The surface we care about today is a shallow, mostly greasy patch with acidic residues around it, built from several loops, a stretch of helix and the edge of a strand. It belongs to a TlpA family protein disulfide reductase from Gammaproteobacteria, a thioredoxin-like protein whose family is known for handling disulfide bonds through a pair of closely spaced cysteines. Against it we place a minibinder of 68 residues. Everything I tell you, structures and verdicts alike, is computed from predicted complexes and how their interfaces score; nothing here is measured at the bench.

The target sequence: MLLLGVLAACSEQPSTEAPPAAAAEPGAMALLDGGSVTLAELEGRWVFVNYWAEWCAPCREEIPELNELQAEHSEDVFVLGVNFDQLPPDVMGPQAERLGIRFAVAKEDPRELLGITLPEVLPSTYVFDPSGAQIGVLLGPQNLDQLRAAMAEG
The starting binder: QKKRKFATFYLLRGGKLQETYIPLPPGQEVDFENPNSPANLKILEKFKKIVPDADEFGEFEQEEAEVQ

Co-folded model of the target and the binder:
């Protein structure tokens, strides 16, 4: 009798970055699930800063594409979600979970640190190249091909 | 319970209609009864500069959403 076992492999992004409980340094961005990331730690990576809200239907439609971008590029891309409404972590966390966000989410809006302006359109995704230079803003919902193409422009 | 006001645009891109939202900060006004008002035209002109690849811009609708 051949036993056909389907092993459900949990596909997890490797988490070599244990979330530190360290106090934020100047230039650090505190993350919703704990830990932080600094601008120096992002050097060498493309950074996509995605503004979202739970009430934003087109934001919800593009979130799976951003999840896939992060999963495809675990070493050379960093996707950072930012709640447009700046809700407290105990409200924002359940919202991120309901939206299926699997990328990092900032506790507070990092726009002053990043030198960007409050978006006028939702969704908006700010794109930084590996040198830390902002190369553009993607306005409205994006699919994975559009997200990949943004990196080709740099 | 808080509510967020926003305007909905429809963008035509490559033959596909995309819904896009403009959050309305306090004091910003969209004239939903007169779509061609000077206030609405200013907003549209600014948006056309930001989204130059859109084929067509739709109408404004004001909506409210619960925040929290």
């Amino acid at each position: 009798m051949l036993l056909l076992g389907v092993l459900a492999a949990c596909s997890e992004q490797p988490s070599t970055e244990a979330p530190p409980a360290a106090a934020a340094e100047p230039g650090a961005m505190a993350l919703l699930d704990g830990g932080s990331v600094t601008l120096a730690e992002l050097e060498g990576r493309w950074v996509f800063v995605n503004y979202w809200a739970e009430w934003c239907a087109p934001c919800r439609e593009e979130i799976p594409e951003l999840n896939e971008l992060q999963a495809e590029h675990s070493e050379d891309v960093f996707v950072l979600g930012v709640n447009f409404d700046q809700l407290p972590p105990d409200v924002m966390g359940p919202q991120a979970e309901r939206l299926g966000i699997r990328f990092a989410v900032a506790k507070e809006d990092p726009r002053e640190l990043l030198g960007i302006t409050l978006p006028e359109v939702l969704p908006s995704t700010y794109v930084f190249d590996p040198s830390g230079a902002q190369i553009g803003v993607l306005l409205g919902p994006q699919n994975l091909d559009q997200l990949r193409a943004a990196m080709a422009e740099g | 319970q808080k509510k967020r006001k926003f305007a909905t645009f429809y963008l035509l891109r490559g033959g596909k209609l995309q819904e896009t939202y403009i959050p309305l900060p306090p004091g910003q006004e969209v004239d939903f009864e007169n779509p061609n008002s000077p206030a609405n035209l200013k907003i549209l002109e600014k948006f056309k500069k930001i989204v130059p690849d859109a084929d067509e811009f739709g109408e404004f609708e004001q909506e409210e959403a619960e925040v929290q």

On the target, the patch centers on W55, with C56, A57 and P58 beside it. F84, D85 and L87 lie to one side, E120, V121 and L122 form another loop, and L139 to P141 close the edge. The acids are E61, D85 and E120.

The binder meets this with three strands and a helix. On strand 1, R4 packs on target W55 and makes a salt bridge with D85, F6 also packs on W55, and R13 hydrogen-bonds to the backbone of L139. On strand 2, Y21 packs on W55, C56 and P58 while its backbone pairs with that of L122, and P23 covers W55, F84 and L122. On the helix, K46 forms a salt bridge with E120, F47 packs on V121, and I50 packs on L139. On strand 3, A65 touches W55 and V67 covers D85 and L87. This is our first incumbent.

We begin with a triple mutant. If R4D, F6L and I50Q are tested together, they should come out behind the incumbent. In the incumbent, R4 and F6 both sit on W55, R4 also pairs with D85, and I50 packs on L139. The model doesn't place any of the three new side chains reliably, so we can't read their contacts. A likely contributor is charge: D4 would put an acid where the target already has D85. The trial can't divide the blame among the three, and the incumbent stays.

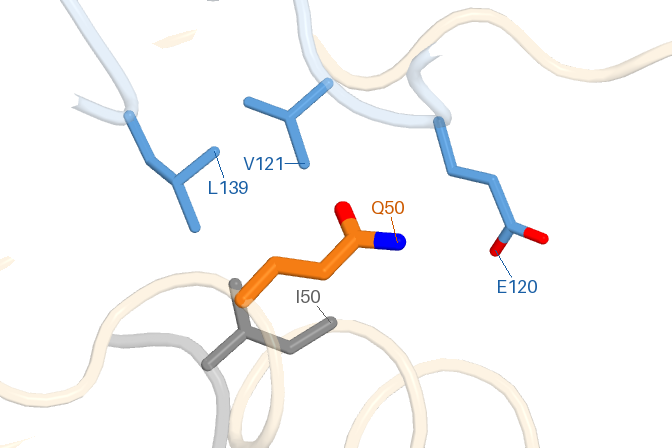
Close-up of I50Q near target residues E120, V121 and L139, with the old side chain gray, the new one orange and the target blue. Each close-up shows one of several predicted models, with close polar atoms joined by dashes; the discussion ignores those that don't recur across predictions.

Next, two substitutions at once. With I22Y and I50L, the predicted affinity of the binder for the target rises. On strand 2, I22 barely reaches E120, whereas Y22 packs against it. On the helix, I50 sits on L139, and L50 turns instead to E120 and V121. My inference is that the larger tyrosine simply covers more of the E120 loop, but the two changes arrive together and neither can claim the credit. Both are carried forward.

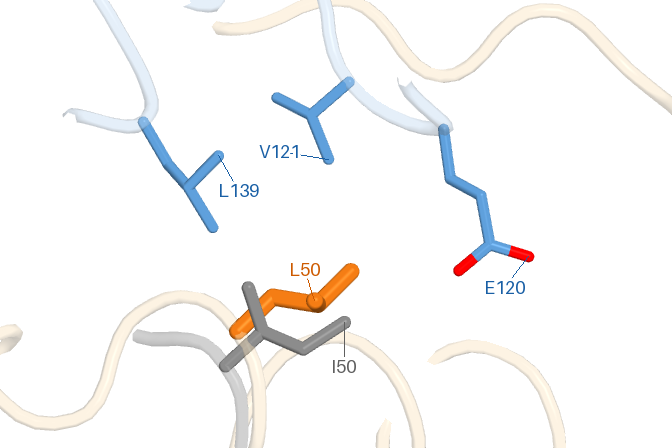
Close-up of I50L beside target residues E120, V121 and L139.

Now a triple mutant in the strands. F6M, Y21F and E66T, applied to this binder, yield what is predicted to be a much looser binder of the target. F6 packs on W55, Y21 covers W55, C56 and P58, and E66 only grazes W55. None of the replacements gets a dependable placement. One plausible factor is that F6M takes an aromatic ring away from a tryptophan, but with three changes at once that stays a guess. We return to the incumbent.

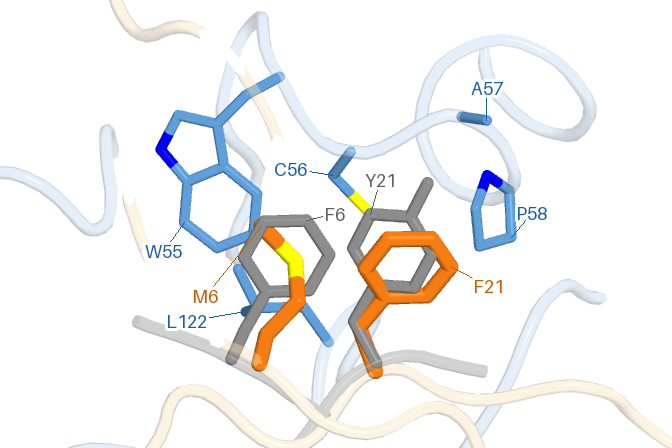
Close-up of Y21F and F6M around target residues W55, C56, A57, P58 and L122.

A single substitution on the helix follows. Predicted affinity of the binder for the target following F47D, with the incumbent as reference, decreases sharply. F47 packs on V121, a purely greasy contact. The model gives no trustworthy position for D47, but the chemistry offers a reason: a charged side chain is a poor partner for a valine, and E120 next door carries the same negative charge. The incumbent keeps F47.

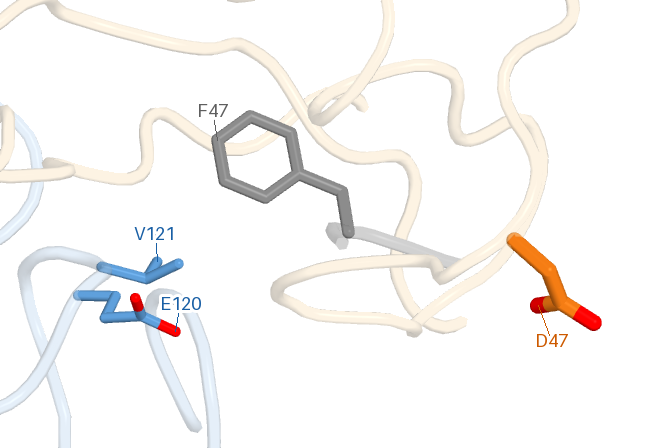
Close-up of F47D near target residues E120 and V121, with the mutant laid onto the earlier design's pose.

Back to strand 2, with a partner on strand 3. Flagging Y22F with A65Q: probably looser than the incumbent, by prediction. Y22 packs on E120, and A65 is a small residue resting on W55. F22 loses the tyrosine's hydroxyl, and Q65 puts a longer, polar side chain against the tryptophan. Either could hurt, but neither new side chain is placed with confidence and the pair isn't separated. Neither is kept.

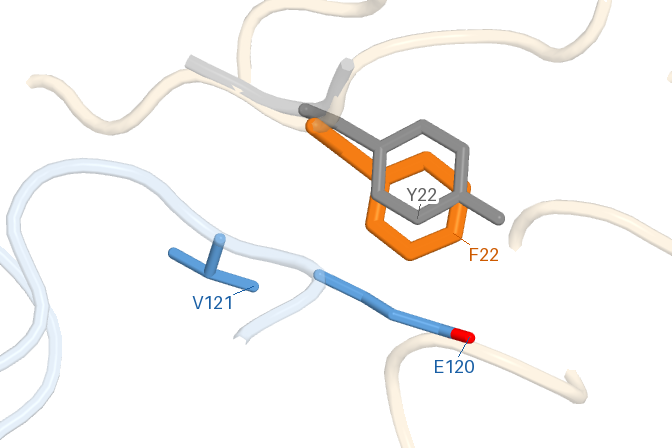
Close-up of Y22F near target residues E120 and V121.

Strand 3 again, on its own this time. If E66Q is tested, it should come out level with the incumbent, according to the model. E66 barely meets W55, and Q66 does no more. The one change is at a distance: the binder's E19 no longer sits close to the target's E61, an acid facing an acid. Losing that clash of like charges might be expected to help, yet no gain is predicted. Position 66 probably matters little because it touches so little. The incumbent stands.

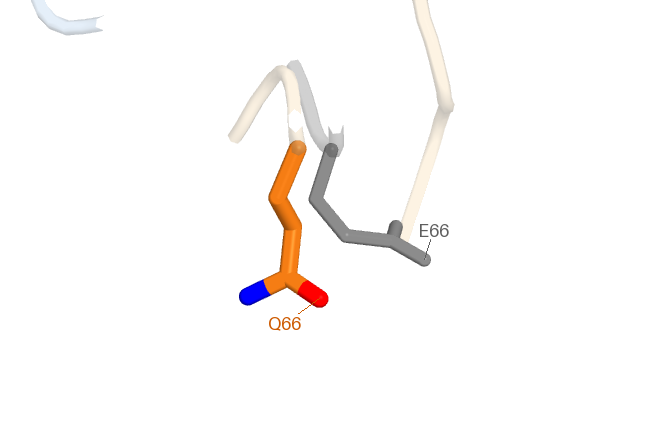
Close-up of E66Q, where no target residue is close enough to be drawn.

Now position 21, alone. With Y21V, the predicted affinity of the binder for the target stays where it was. V21 keeps the same partners as Y21, namely W55, C56 and P58, and its backbone still pairs with L122. So the aromatic ring seems dispensable here, presumably because a smaller greasy side chain can still cover the same neighbors. With no gain, the incumbent keeps Y21.

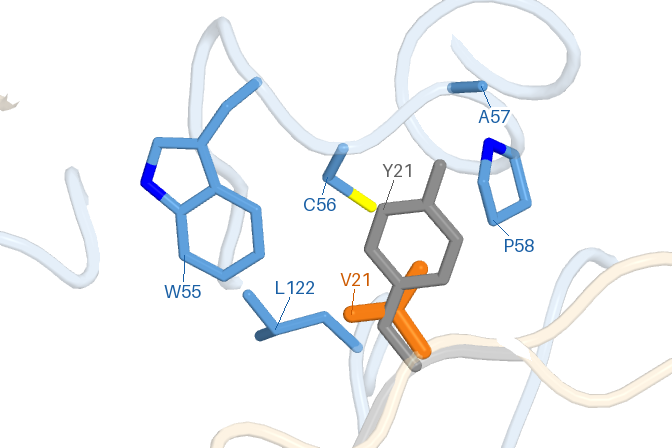
Close-up of Y21V around target residues W55, C56, A57, P58 and L122.

Same position, another branched side chain. Y21I, applied to this binder, yields a predicted tighter binder of the target. I21 packs on W55 and P58, gives up C56, and adds L122 to its packing, while the backbone pairing with L122 holds. It isn't free: T20 loses V121, and Y22 loses E120. The inference I'd offer is that greasy contact with L122 outweighs those losses, since V21 lacked that contact and brought no gain. I21 joins the incumbent.

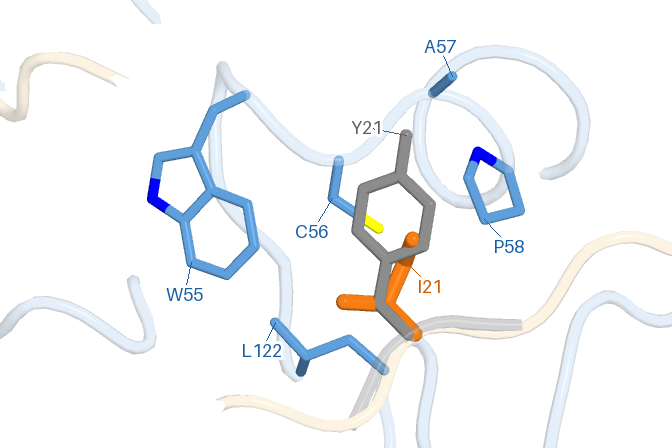
Close-up of Y21I around target residues W55, C56, A57, P58 and L122.

We turn to strand 1. Predicted affinity of the binder for the target following R4S, with the incumbent as reference, decreases by a large margin. In the incumbent, R4 now packs on both W55 and F84 and holds its salt bridge with D85. S4 has no lasting contact with the target at all. Y22 regains E120, but that doesn't rescue the mutant. The short, uncharged serine most likely costs both the packing and the charge pairing. R4 stays.

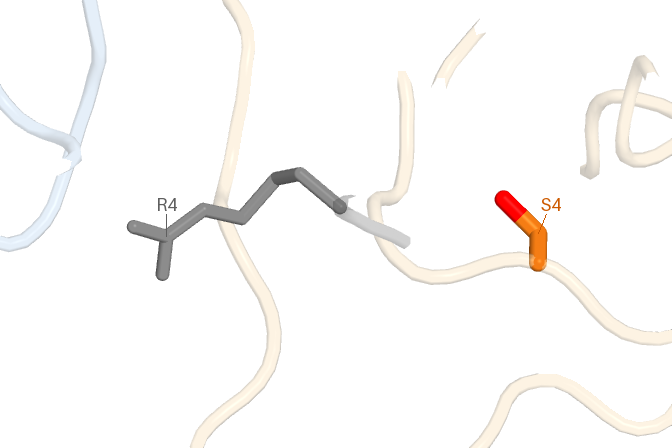
Close-up of R4S, with the old binder laid onto the new pose and no target residue close enough to be drawn.

On strand 3, a small enlargement. Flagging V67I: probably indistinguishable from the incumbent, as modelled. V67 packs on D85 and L87, and I67 packs on the same two. One extra carbon on an already greasy side chain appears to add no new partner, which fits the flat result. The incumbent keeps V67.

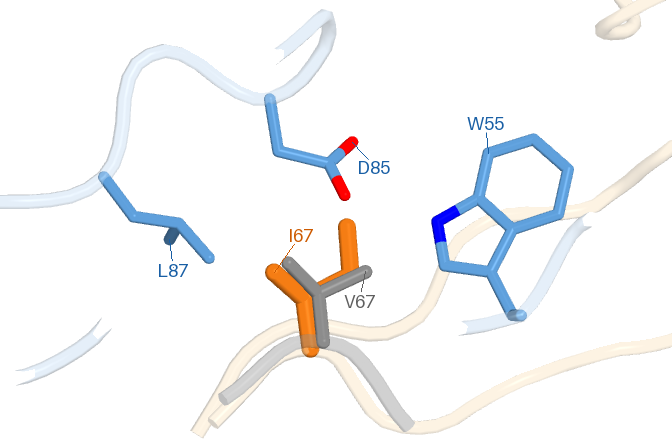
Close-up of V67I near target residues W55, D85 and L87.

Now the helix's charged contact. If K46Q is tested, it should come out level with the incumbent, the model suggests. K46 makes a salt bridge with the target's E120, and Q46 makes no steady contact. Elsewhere, T20 picks up V121 again while P23 lets go of W55. You might expect losing a salt bridge to hurt; perhaps this one contributes little, or the shifts elsewhere make up for it. The contacts don't decide between the two. K46 remains.

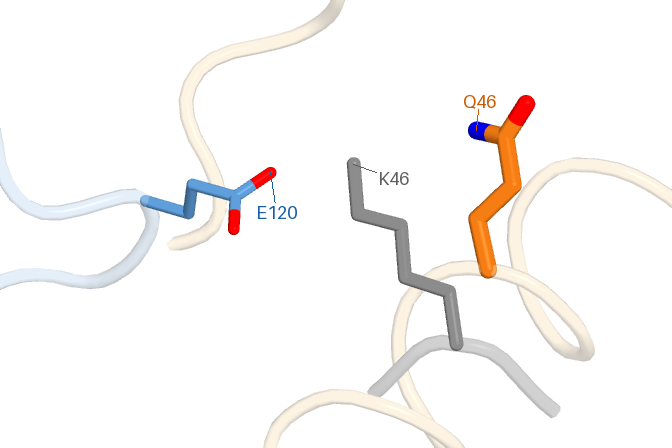
Close-up of K46Q near target residue E120.

Two strand positions change together. With R4G and I21N, the predicted affinity of the binder for the target falls steeply. R4 brings the packing on W55 and F84 and the salt bridge with D85; I21 brings the packing on W55, P58 and L122. Glycine has no side chain to offer, and asparagine is polar where the neighbors are greasy. Neither residue is modelled confidently, and although R4S alone already did badly, this pair doesn't tell us how much N21 adds. The incumbent is unchanged.

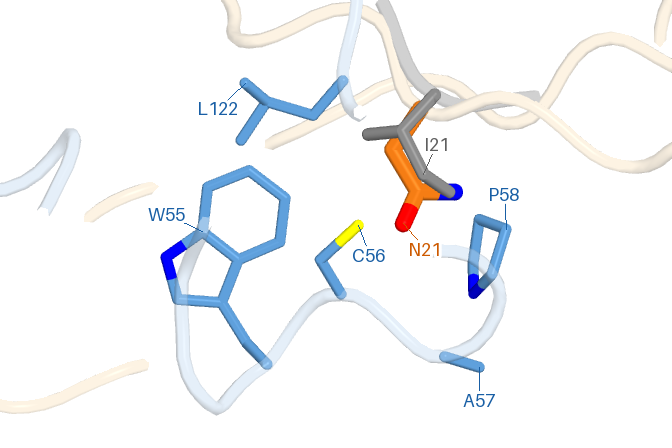
Close-up of I21N around target residues W55, C56, A57, P58 and L122.

Position 21 once more, with a charge. I21K, applied to this binder, yields a predicted looser binder of the target. K21 still packs on W55 and P58 and keeps its backbone pairing, but it trades the packing on L122 for C56. Y22 also regains E120. The probable cost is a charged side chain set among greasy neighbors. I21 stays in place.

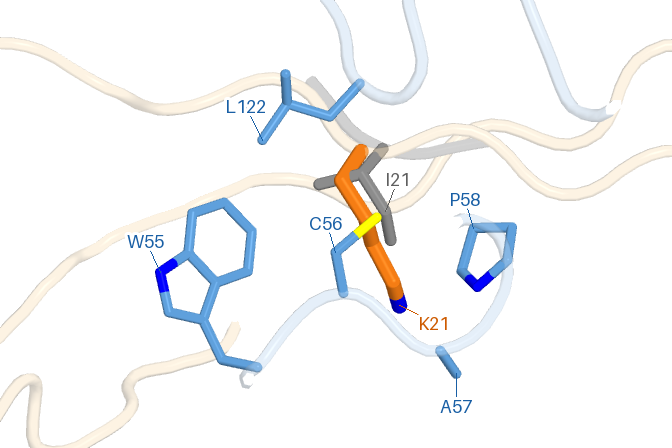
Close-up of I21K around target residues W55, C56, A57, P58 and L122.

And position 21 with a flexible greasy chain. Predicted affinity of the binder for the target following I21M, with the incumbent as reference, decreases heavily. M21 has the same partners as K21: W55, C56 and P58, with the backbone pairing intact and the packing on L122 gone. On the helix, L50 also loses V121. Those losses point the right way, but they don't explain why methionine fares so badly. We keep I21.

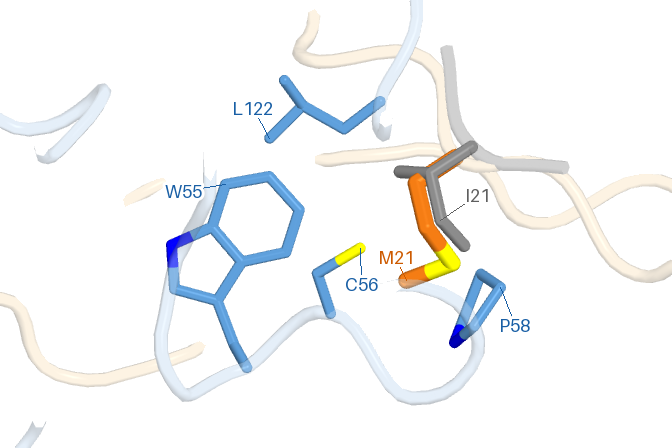
Close-up of I21M around target residues W55, C56, P58 and L122.

Position 4 gets a greasy substitute. Flagging R4I: probably looser than the incumbent, in the model's view. I4 holds on to W55 but loses F84 and the salt bridge with D85. The decline is plain, though not as large as with R4S, which kept no contact. That suggests packing on W55 is worth something, and that the positive charge facing D85 is worth something more. R4 stays.

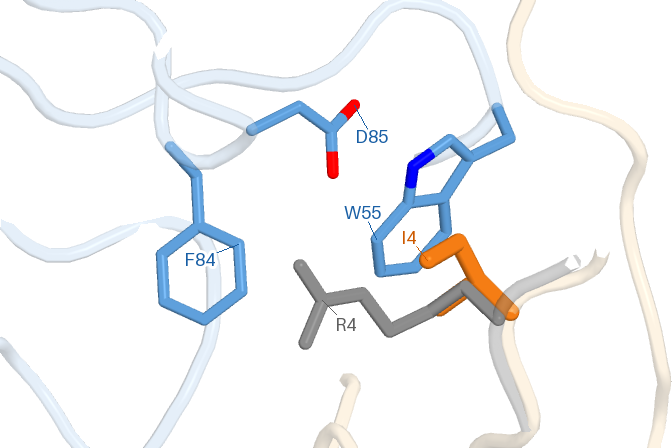
Close-up of R4I near target residues W55, F84 and D85.

On the helix, a ring gains a hydroxyl. If F47Y is tested, it should come out ahead of the incumbent, as predicted. Y47 packs on V121 just as F47 does, and P23 loses its contact with W55. Nothing in those contacts accounts for the gain. What we can say is that the aromatic ring is kept and a hydroxyl is tolerated beside V121. Y47 is carried forward.

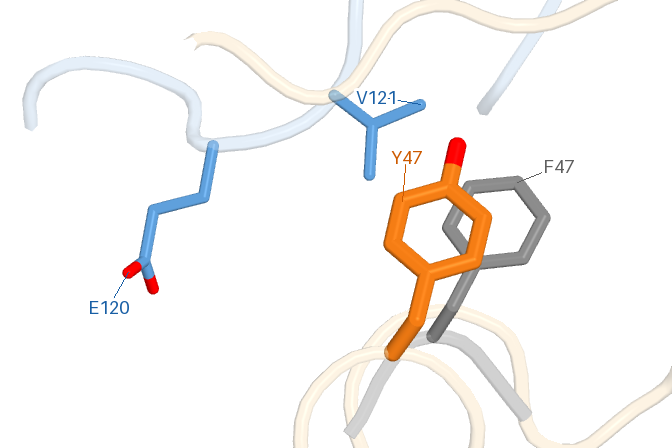
Close-up of F47Y near target residues E120 and V121.

Next, three substitutions along the helix and the loop after it. With L41K, K46H and V51I, the predicted affinity of the binder for the target rises. Position 41 touches nothing on the target before or after. At 46, the salt bridge with E120 gives way to a hydrogen bond to the same residue. At 51, valine only grazes V121 and L139, while I51 packs properly on V121; Y22 also picks up E120 again. The larger isoleucine probably helps by filling more space against V121, but no mutant tests these three apart. All three are kept.

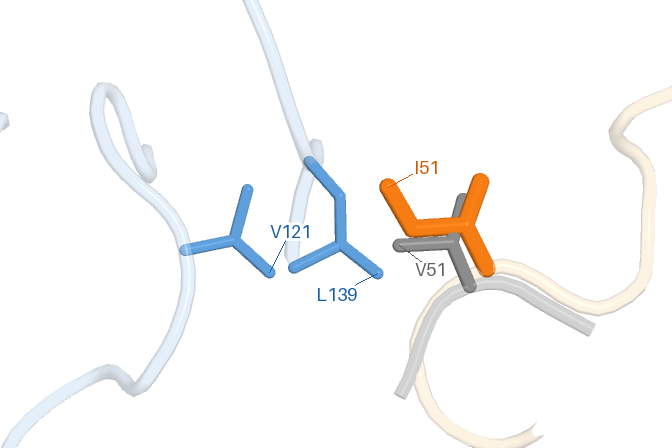
Close-up of V51I near target residues V121 and L139.

That closes the series, and this incumbent is the overall best, predicted to be far better than the starting binder. It carries Y21I, I22Y, L41K, K46H, F47Y, I50L and V51I.

The best design: QKKRKFATFYLLRGGKLQETIYPLPPGQEVDFENPNSPANKKILEHYKKLIPDADEFGEFEQEEAEVQ

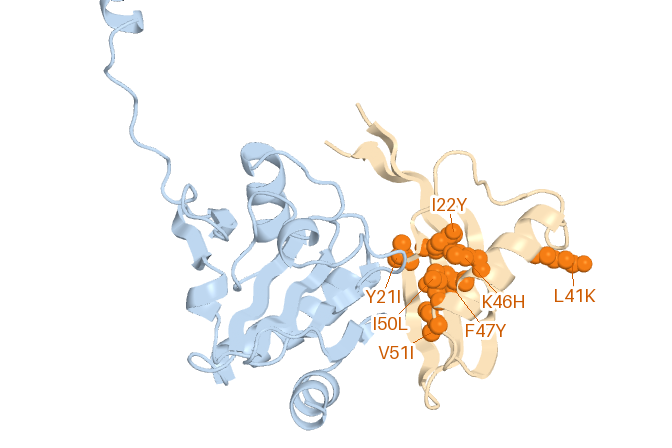
The whole final complex, target in pale blue and binder in pale orange, with the side chains that differ from the start shown as orange spheres.

So what does this target want from a binder? The predictions favor an arginine at position 4, which packs on W55 and F84 and pairs with D85. Serine loses all of that and isoleucine most of it, and both fall behind; aspartate and glycine fail too, though in company. At position 21, facing W55, P58 and L122, they favor isoleucine. Valine and tyrosine looked equivalent to each other, lysine and methionine cost affinity, and asparagine was tried only alongside a damaging change at position 4.

Against V121, the predictions favor an aromatic residue at 47, tyrosine over phenylalanine, and they warn against an acid. Leucine at 50 and isoleucine at 51 look like good greasy neighbors, and tyrosine at 22 a good cover for E120, but each of these arrived with other changes, so hold them more loosely. At 46, losing the lysine's salt bridge cost nothing, and histidine came in with a winning group. Positions 66 and 67 accept the modest changes tried. F6 and A65, both on W55, were changed only in losing combinations, so leaving them alone is the cautious choice.

In short, the predictions favor greasy, well-fitted side chains over W55, V121 and L122, a positive charge facing D85, and no new acids near D85 or E120.